The target was a nuclear transport factor 2 family protein from Frankiaceae.

Target sequence: MAVFHSAATAAAGTGTDQLVHRLLAAVGGGNWDELSEILHPEFTITEPRSLPWGGVHIGIGSYITLMTAIVGMFDLDFRTEWLLRQGDRMILRATVTFTDRATGNNVAMPTVELFTISGGLLRASEVYFADTAALLALLPSAG

Starting antibody Fv, with each chain numbered sequentially: VH: EVQLVESGGGLVQPGKSLKLSCEASGFTFSSFRFHWVRQAPGRGLESVAYINGDGDSTKYADAVKGRFTVSRDNAKNLLFLQMNILKSEDTAMYYCARKFQFADYWGQGTMVTVSS VL: DIQMTQSPSSLPASLGDRVTINCQASQDIYNLLNWYQQKPGKAPKLLIYYYYIRADGVPSRFSGSGSGRDSSFTISSLESEDIGSYYCQQSLSSLYTFGPGTKLEIK

Computed backbone of the complex, before any changes:
Amino acid sequence: MAVFHSAATAAAGTGTDQLVHRLLAAVGGGNWDELSEILHPEFTITEPRSLPWGGVHIGIGSYITLMTAIVGMFDLDFRTEWLLRQGDRMILRATVTFTDRATGNNVAMPTVELFTISGGLLRASEVYFADTAALLALLPSAG
Amino acid sequence: EVQLVESGGGLVQPGKSLKLSCEASGFTFSSFRFHWVRQAPGRGLESVAYINGDGDSTKYADAVKGRFTVSRDNAKNLLFLQMNILKSEDTAMYYCARKFQFADYWGQGTMVTVSS
Amino acid sequence: DIQMTQSPSSLPASLGDRVTINCQASQDIYNLLNWYQQKPGKAPKLLIYYYYIRADGVPSRFSGSGSGRDSSFTISSLESEDIGSYYCQQSLSSLYTFGPGTKLEIK
Repeated sequence: MAVFHSAATAAAGTGTDQLVHRLLAAVGGGNWDELSEILHPEFTITEPRSLPWGGVHIGIGSYITLMTAIVGMFDLDFRTEWLLRQGDRMILRATVTFTDRATGNNVAMPTVELFTISGGLLRASEVYFADTAALLALLPSAG
Repeated sequence: EVQLVESGGGLVQPGKSLKLSCEASGFTFSSFRFHWVRQAPGRGLESVAYINGDGDSTKYADAVKGRFTVSRDNAKNLLFLQMNILKSEDTAMYYCARKFQFADYWGQGTMVTVSS
Repeated sequence: DIQMTQSPSSLPASLGDRVTINCQASQDIYNLLNWYQQKPGKAPKLLIYYYYIRADGVPSRFSGSGSGRDSSFTISSLESEDIGSYYCQQSLSSLYTFGPGTKLEIK
């Protein structure tokens, strides 16, 4: 099962350079109570509006609800390619494979996620999938 | 094939110690977190200990804090539960369970009986 | 600590019955609630995760639902192999907590 490949073998650390690696490890391992040390209490994630889960989700609880809803529809294979930082911003580049749990049909695509750091924590994320149309094409087969 | 095999259970007197082992195979052991879960005869499931992949983060149920220690040897694919100052209420079947997003694989258990 | 309650504690039912088991957490757990079956003499087996998603190989007669703090587990038509105990479990915290269990018996 590839849904929870750790995105990278990140060194454990307390510095802000490691926040995205720590987030991916916590989500991938299902260690949701660690998120308060990584995410601002009002952490805001923005997903593409054309998707059923699209729009703005505020707070750690809403983030957990969002992630579990997506995993409910798809088996995810998430592969980190690189991470860049400039100031209080980080850019994550990855390849994600969505596999519809009902049909086994899949699509893989590049994704970019832009993070903002504030107060030593991840404050915001904006998610960009390369091909939301291809992802939408999987959805009519929901189980 | 994922397998988890517990061992080290048995009959022990109150106040004594016992060390349980869980041997894992069929997957990359160091990538997973683990729980020890116990079940007293005729009773429900109770999580007693948690350990992360590196072994540097552990959690314990209140009933066993200070008496039980969970540890792991990633080179040997072994999970351990050191149980000290055993009490009759520690009598239970002890399972090791692999954590994914949930407890996806369980061993068959090893029985610990604490009796005079 | 997140406490889990579960009702009923014992449930006698007839073959073919629809049965429902309820679970409540002491706080919002954000869909992180799972259901396990334990047949006599066996280790527990995951049936449902994240309120409503069936684990692989689980028959469609098993279903779950929930929101916030509450979840229900349903067997649409009871079969003889469904005898055993059923546990809800929260996975928000690193140390899981289980509900006290429901013993399902054929009457």

All structures and outcomes described here were predicted by computation, and none was measured in an experiment.

## Mutant 1: L:L32→F

The first change was L:L32→F (H: and L: mark the antibody's heavy and light chains; target residues have no prefix). This CDR-L1 leucine rested against W32, I64 and T68. The mutant ranked far worse than the starting antibody, which remained the working design. No reliable binding pose emerged, perhaps because a rigid phenyl ring needed more room than these helical residues left.

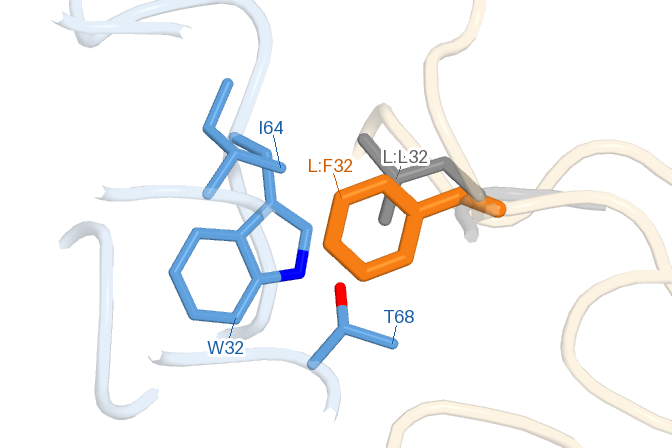
L:L32→F is shown beside W32, I64 and T68, with the old side chain gray, the new one orange and target residues blue. In every panel, a dashed line is a polar contact in that particular model; the discussion ignores those that don't recur across predictions.

## Mutant 2: L:Y50→G

L:Y50→G replaced a CDR-L2 tyrosine that lay against T68 and V71. The calculation strongly disfavored it. Glycine made no lasting contact, and H:Q101 also lost its hydrogen bond to the G28 backbone. The ring probably covered a nonpolar patch of helix and helped seat the whole antibody.

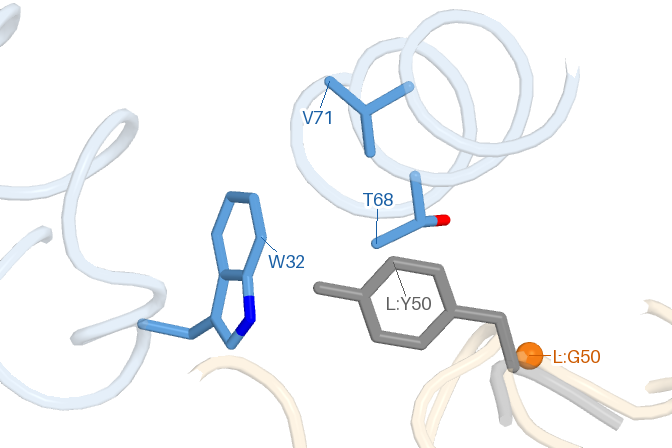
L:Y50→G is shown with W32, T68 and V71.

## Mutant 3: H:F100→R

In CDR-H3, H:F100→R exchanged a phenylalanine that touched M1 and F4. The ranking was essentially unchanged, and the phenylalanine was kept. Arginine only grazed M1, A2, G29 and G30, which suggested that aromatic packing against the target's N-terminus had contributed little.

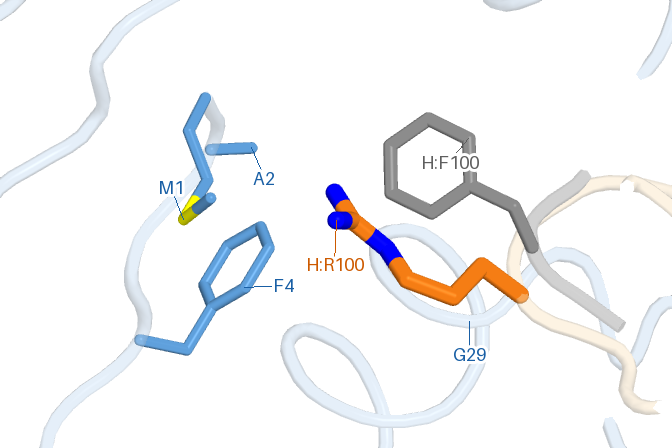
H:F100→R is shown near M1, A2, F4 and G29.

## Mutant 4: L:Y30→D + L:Y50→H

Two tyrosines changed together: L:Y30 in CDR-L1, which covered G61 and I64, and L:Y50, which covered T68 and V71. The pair ranked far below the working design, and the antibody could not be placed with confidence. Smaller, more polar side chains may have suited this largely nonpolar surface poorly, although neither change was tested alone.

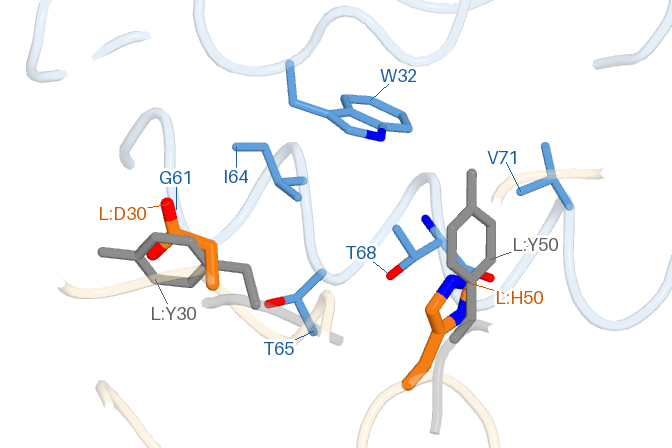
L:Y30→D + L:Y50→H is shown with W32, G61, I64, T65, T68 and V71.

## Mutant 5: H:Y50→E + L:L32→W + L:S94→G

Before these changes, H:Y50 in CDR-H2 hydrogen-bonded to N31, and L:L32 touched W32, I64 and T68. L:S94 in CDR-L3 hydrogen-bonded to D33 through both backbone and side chain. The combination was heavily disfavored by the calculation and gave no dependable pose. Tryptophan may have crowded its site, but the added negative charge or the more flexible glycine could also have been responsible.

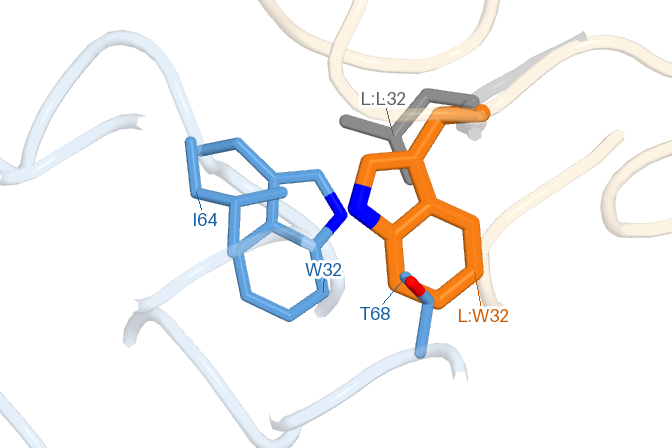
L:L32→W is shown near W32, I64 and T68, with the mutant overlaid on the earlier design's pose.

## Mutant 6: L:Y30→V + L:Y50→D

This mutant put valine in place of the tyrosine over G61 and I64, and aspartate in place of the one over T68 and V71. It ranked much worse, with no trustworthy pose to inspect. As in mutant 4, both rings were gone and a carboxylate had been added. Lost packing and the cost of stripping water from a charge were plausible causes.

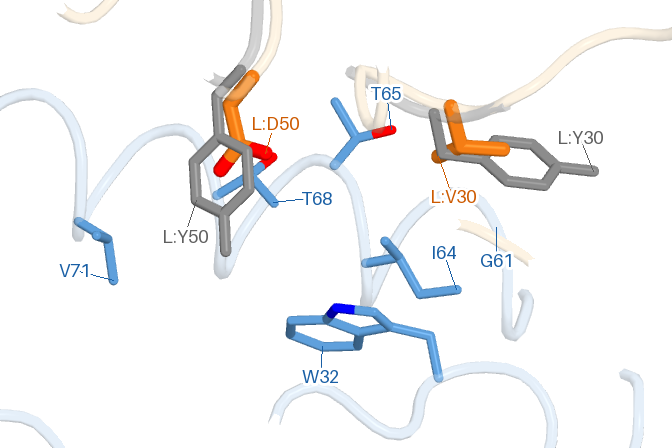
L:Y30→V + L:Y50→D is superimposed on the earlier design's pose, beside W32, G61, I64, T65, T68 and V71.

## Mutant 7: L:L32→R

L:L32→R returned to the leucine that met W32, I64 and T68. The calculation disfavored it by a wide margin, leaving the starting antibody as the working design. The mutant's placement was uncertain. Arginine's charge probably suited the site poorly, but the similar result with uncharged phenylalanine pointed to size as a shared problem.

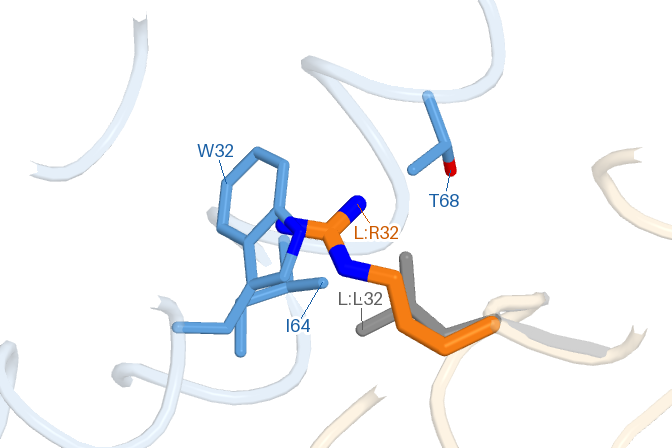
L:L32→R is laid onto the earlier design's pose, next to W32, I64 and T68.

## Mutant 8: H:K99→Q

H:K99→Q altered a CDR-H3 lysine that hydrogen-bonded to N31 and to the backbone of G29 and G30. This mutant ranked better and became the working design.

Glutamine kept those bonds, while H:R33 gained a salt bridge with E34. A neutral amide can both donate and accept hydrogen bonds, and it generally costs less to bury than lysine's charged amine. It may therefore have satisfied the same target loop more cheaply.

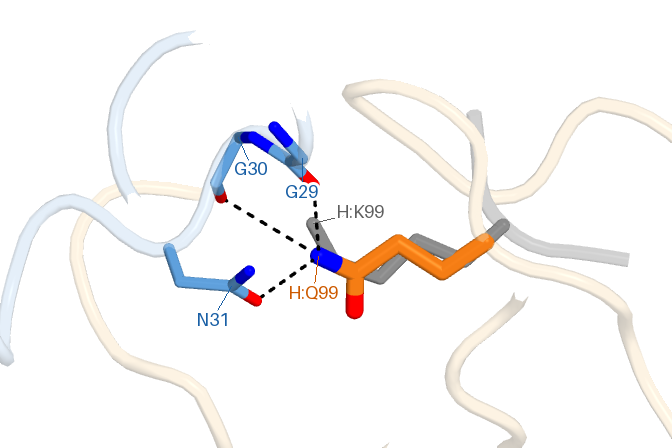
H:K99→Q is shown with G29, G30 and N31.

## Mutant 9: H:R33→Y + H:Q101→H

H:R33 in CDR-H1 lay against N31, hydrogen-bonded to it and formed the salt bridge with E34. H:Q101 in CDR-H3 touched V3 and hydrogen-bonded to the backbone of V27, G28 and G29. Replacing both left the ranking about level, and neither change was carried forward.

Tyrosine contacted N31 and E34, hydrogen-bonding to the latter. Histidine lay along G28, G29 and G30, keeping the bonds to G28 and G29 but not V27. Elsewhere, H:F100 met G29 and L:Y50 gained a hydrogen bond to W32, while H:Q99 lost its bond to G29. Gains and losses may have roughly cancelled.

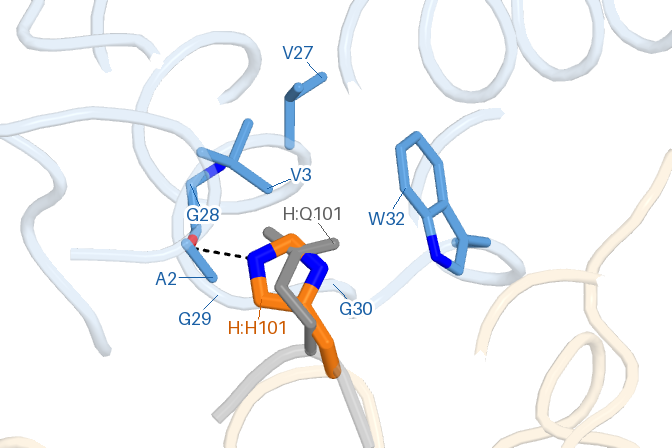
H:Q101→H is shown among V3, V27, G28, G29 and G30.

## Mutant 10: H:S57→R + L:L32→V

H:S57 in CDR-H2 had no consistent contact with the target, and L:L32 at this stage touched W32 and I64. The calculation favored the mutant, so both changes joined H:K99→Q in the working design.

Arginine formed a salt bridge with E37, although it also approached the positively charged R22. Valine retained contact only with W32, and L:L92 now packed against that tryptophan too. The benefit could have come from the charge pair, from a smaller side chain letting the light chain settle around W32, or from both.

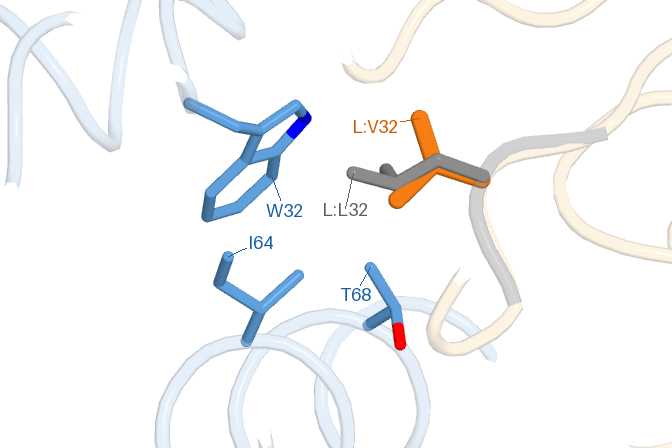
L:L32→V is shown beside W32, I64 and T68.

## Mutant 11: H:F100→N + L:I53→N + L:S94→T

By this point H:F100 only brushed M1 through F4. L:I53 in CDR-L2 sat against G72, and L:S94 held D33 through backbone and side-chain hydrogen bonds. Together the changes ranked higher, and all three were carried forward.

Locally, little differed: H:N100 skimmed M1, L:N53 stayed on G72, and L:T94 preserved the bonds to D33. H:Y50 regained the hydrogen bond to N31 seen in the starting antibody. Asparagine might have suited partly exposed sites better than hydrophobic residues did, but the contacts offered no clear explanation.

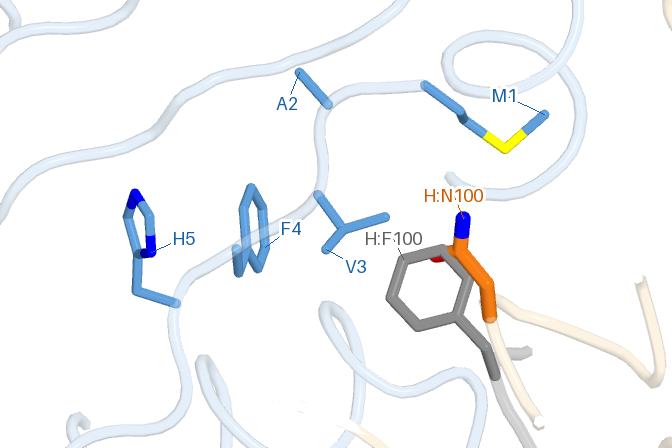
H:F100→N is shown near target residues M1, A2, V3, F4 and H5.

## Mutant 12: L:T94→S

L:T94→S restored the original residue where threonine had been hydrogen-bonding to D33. The calculation had no clear preference, so threonine stayed. Serine made the same bonds, suggesting that either small hydroxyl side chain would serve. The gain in mutant 11 therefore probably came from one or both asparagines.

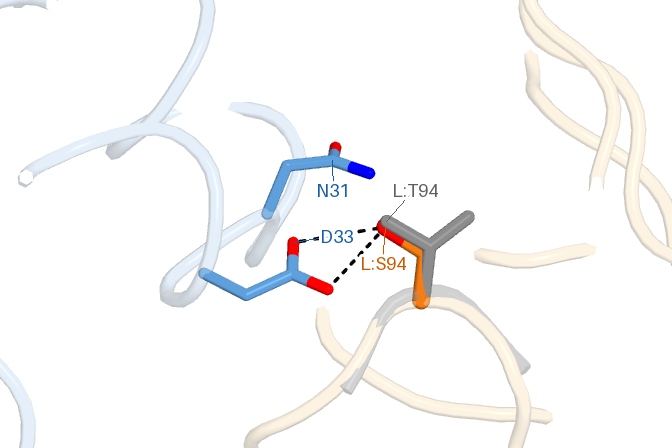
L:T94→S is shown with N31 and D33.

## Mutant 13: H:T58→N

H:T58→N changed a CDR-H2 threonine that made no persistent contact with the target. It ranked about the same as the working design and was not adopted. Asparagine found no partner either, so the swap probably left the interface undisturbed.

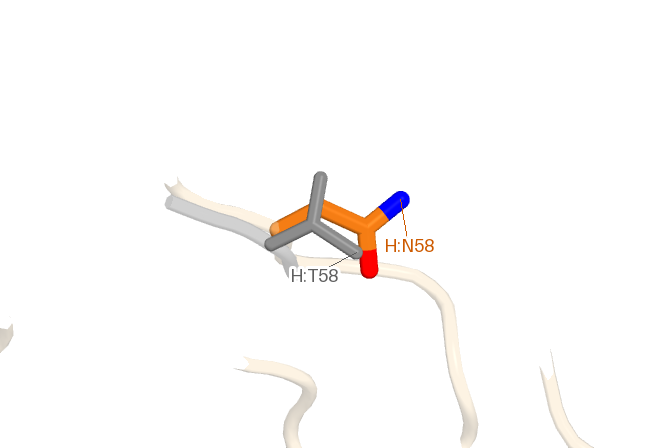
H:T58→N is shown with no target residue near enough to draw.

## Mutant 14: H:F32→H + L:S91→G

H:F32 in CDR-H1 lacked a stable target contact, while L:S91 in CDR-L3 lightly touched G30 and W32. Changing both hardly moved the ranking, and the working design stood. Histidine remained unengaged and glycine kept the same faint contacts, suggesting that neither original side chain contributed much to predicted binding.

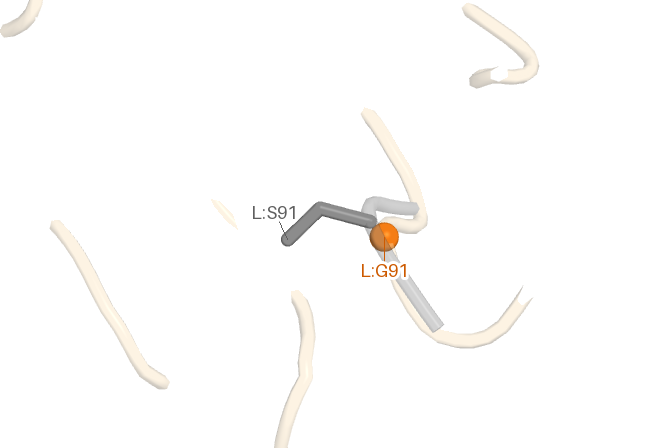
L:S91→G is shown with no target residue within drawing range.

## Mutant 15: L:N31→L + L:Y50→F

L:N31 in CDR-L1 hydrogen-bonded to T68. L:Y50 rested on T68 and V71 and, in this working design, also hydrogen-bonded to W32. The mutant ranked lower and was set aside.

Leucine touched T65 instead, and phenylalanine kept the packing on T68 and V71. Both side-chain hydrogen bonds disappeared, and a new one from the L:Y30 backbone to T68 apparently did not compensate. The amide, the hydroxyl or both probably mattered, but the paired changes could not show which.

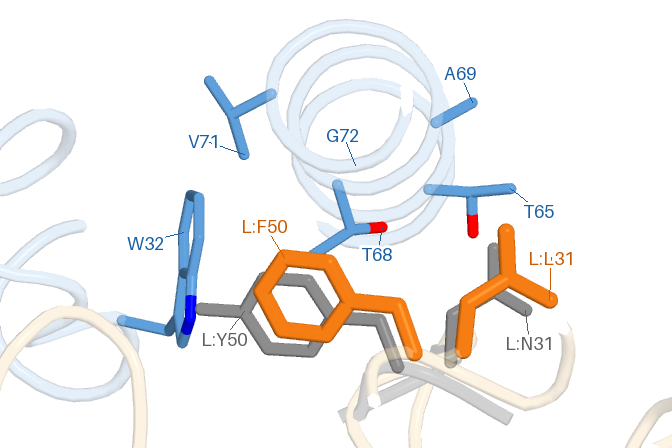
L:N31→L + L:Y50→F is shown with W32, T65, T68 and V71.

## The final design and what the predictions favored

The best design overall was mutant 11, which ranked far better than the start and had a confidently predicted interface. It carried H:S57→R + H:K99→Q + H:F100→N + L:L32→V + L:I53→N + L:S94→T.

Final sequence: VH: EVQLVESGGGLVQPGKSLKLSCEASGFTFSSFRFHWVRQAPGRGLESVAYINGDGDRTKYADAVKGRFTVSRDNAKNLLFLQMNILKSEDTAMYYCARQNQFADYWGQGTMVTVSS VL: DIQMTQSPSSLPASLGDRVTINCQASQDIYNVLNWYQQKPGKAPKLLIYYYYNRADGVPSRFSGSGSGRDSSFTISSLESEDIGSYYCQQSLSTLYTFGPGTKLEIK

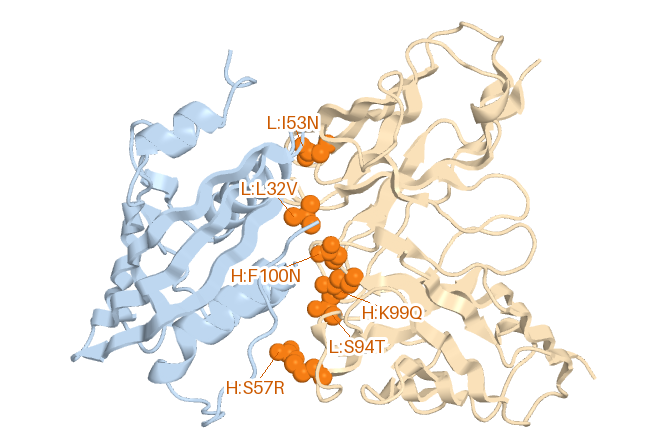
The final complex is shown with the target pale blue, the antibody pale orange and side chains that differ from the start as orange spheres.

Along the target's V27 to D33 stretch, the predictions favored hydrogen-bonding partners. Neutral glutamine was preferred to lysine at H:99, where it joined H:Q101 in engaging the target backbone, and H:R33 and H:Y50 in surrounding N31. D33 was held by the L:L92 backbone and by either serine or threonine at L:94.

On the helical surface formed by W32 and G61 through G72, they favored tyrosines at L:30 and L:50, asparagine at L:31 and a compact aliphatic residue at L:32. The evidence was most direct for L:32 and L:50, which were each changed alone.

The edges were more permissive, with H:100 and L:53 accepting polar residues. Arginine at H:57 belonged to a favored pair, but its salt bridge was not among the final design's contacts, so its role remained uncertain.

The predictions argued against bulky or long, charged side chains at L:32, against removing the L:50 ring alone or with that of L:30, and against stripping the polar groups from L:31 and L:50 together. They favored close packing on the helices, with hydrogen bonds to W32 and T68 kept intact.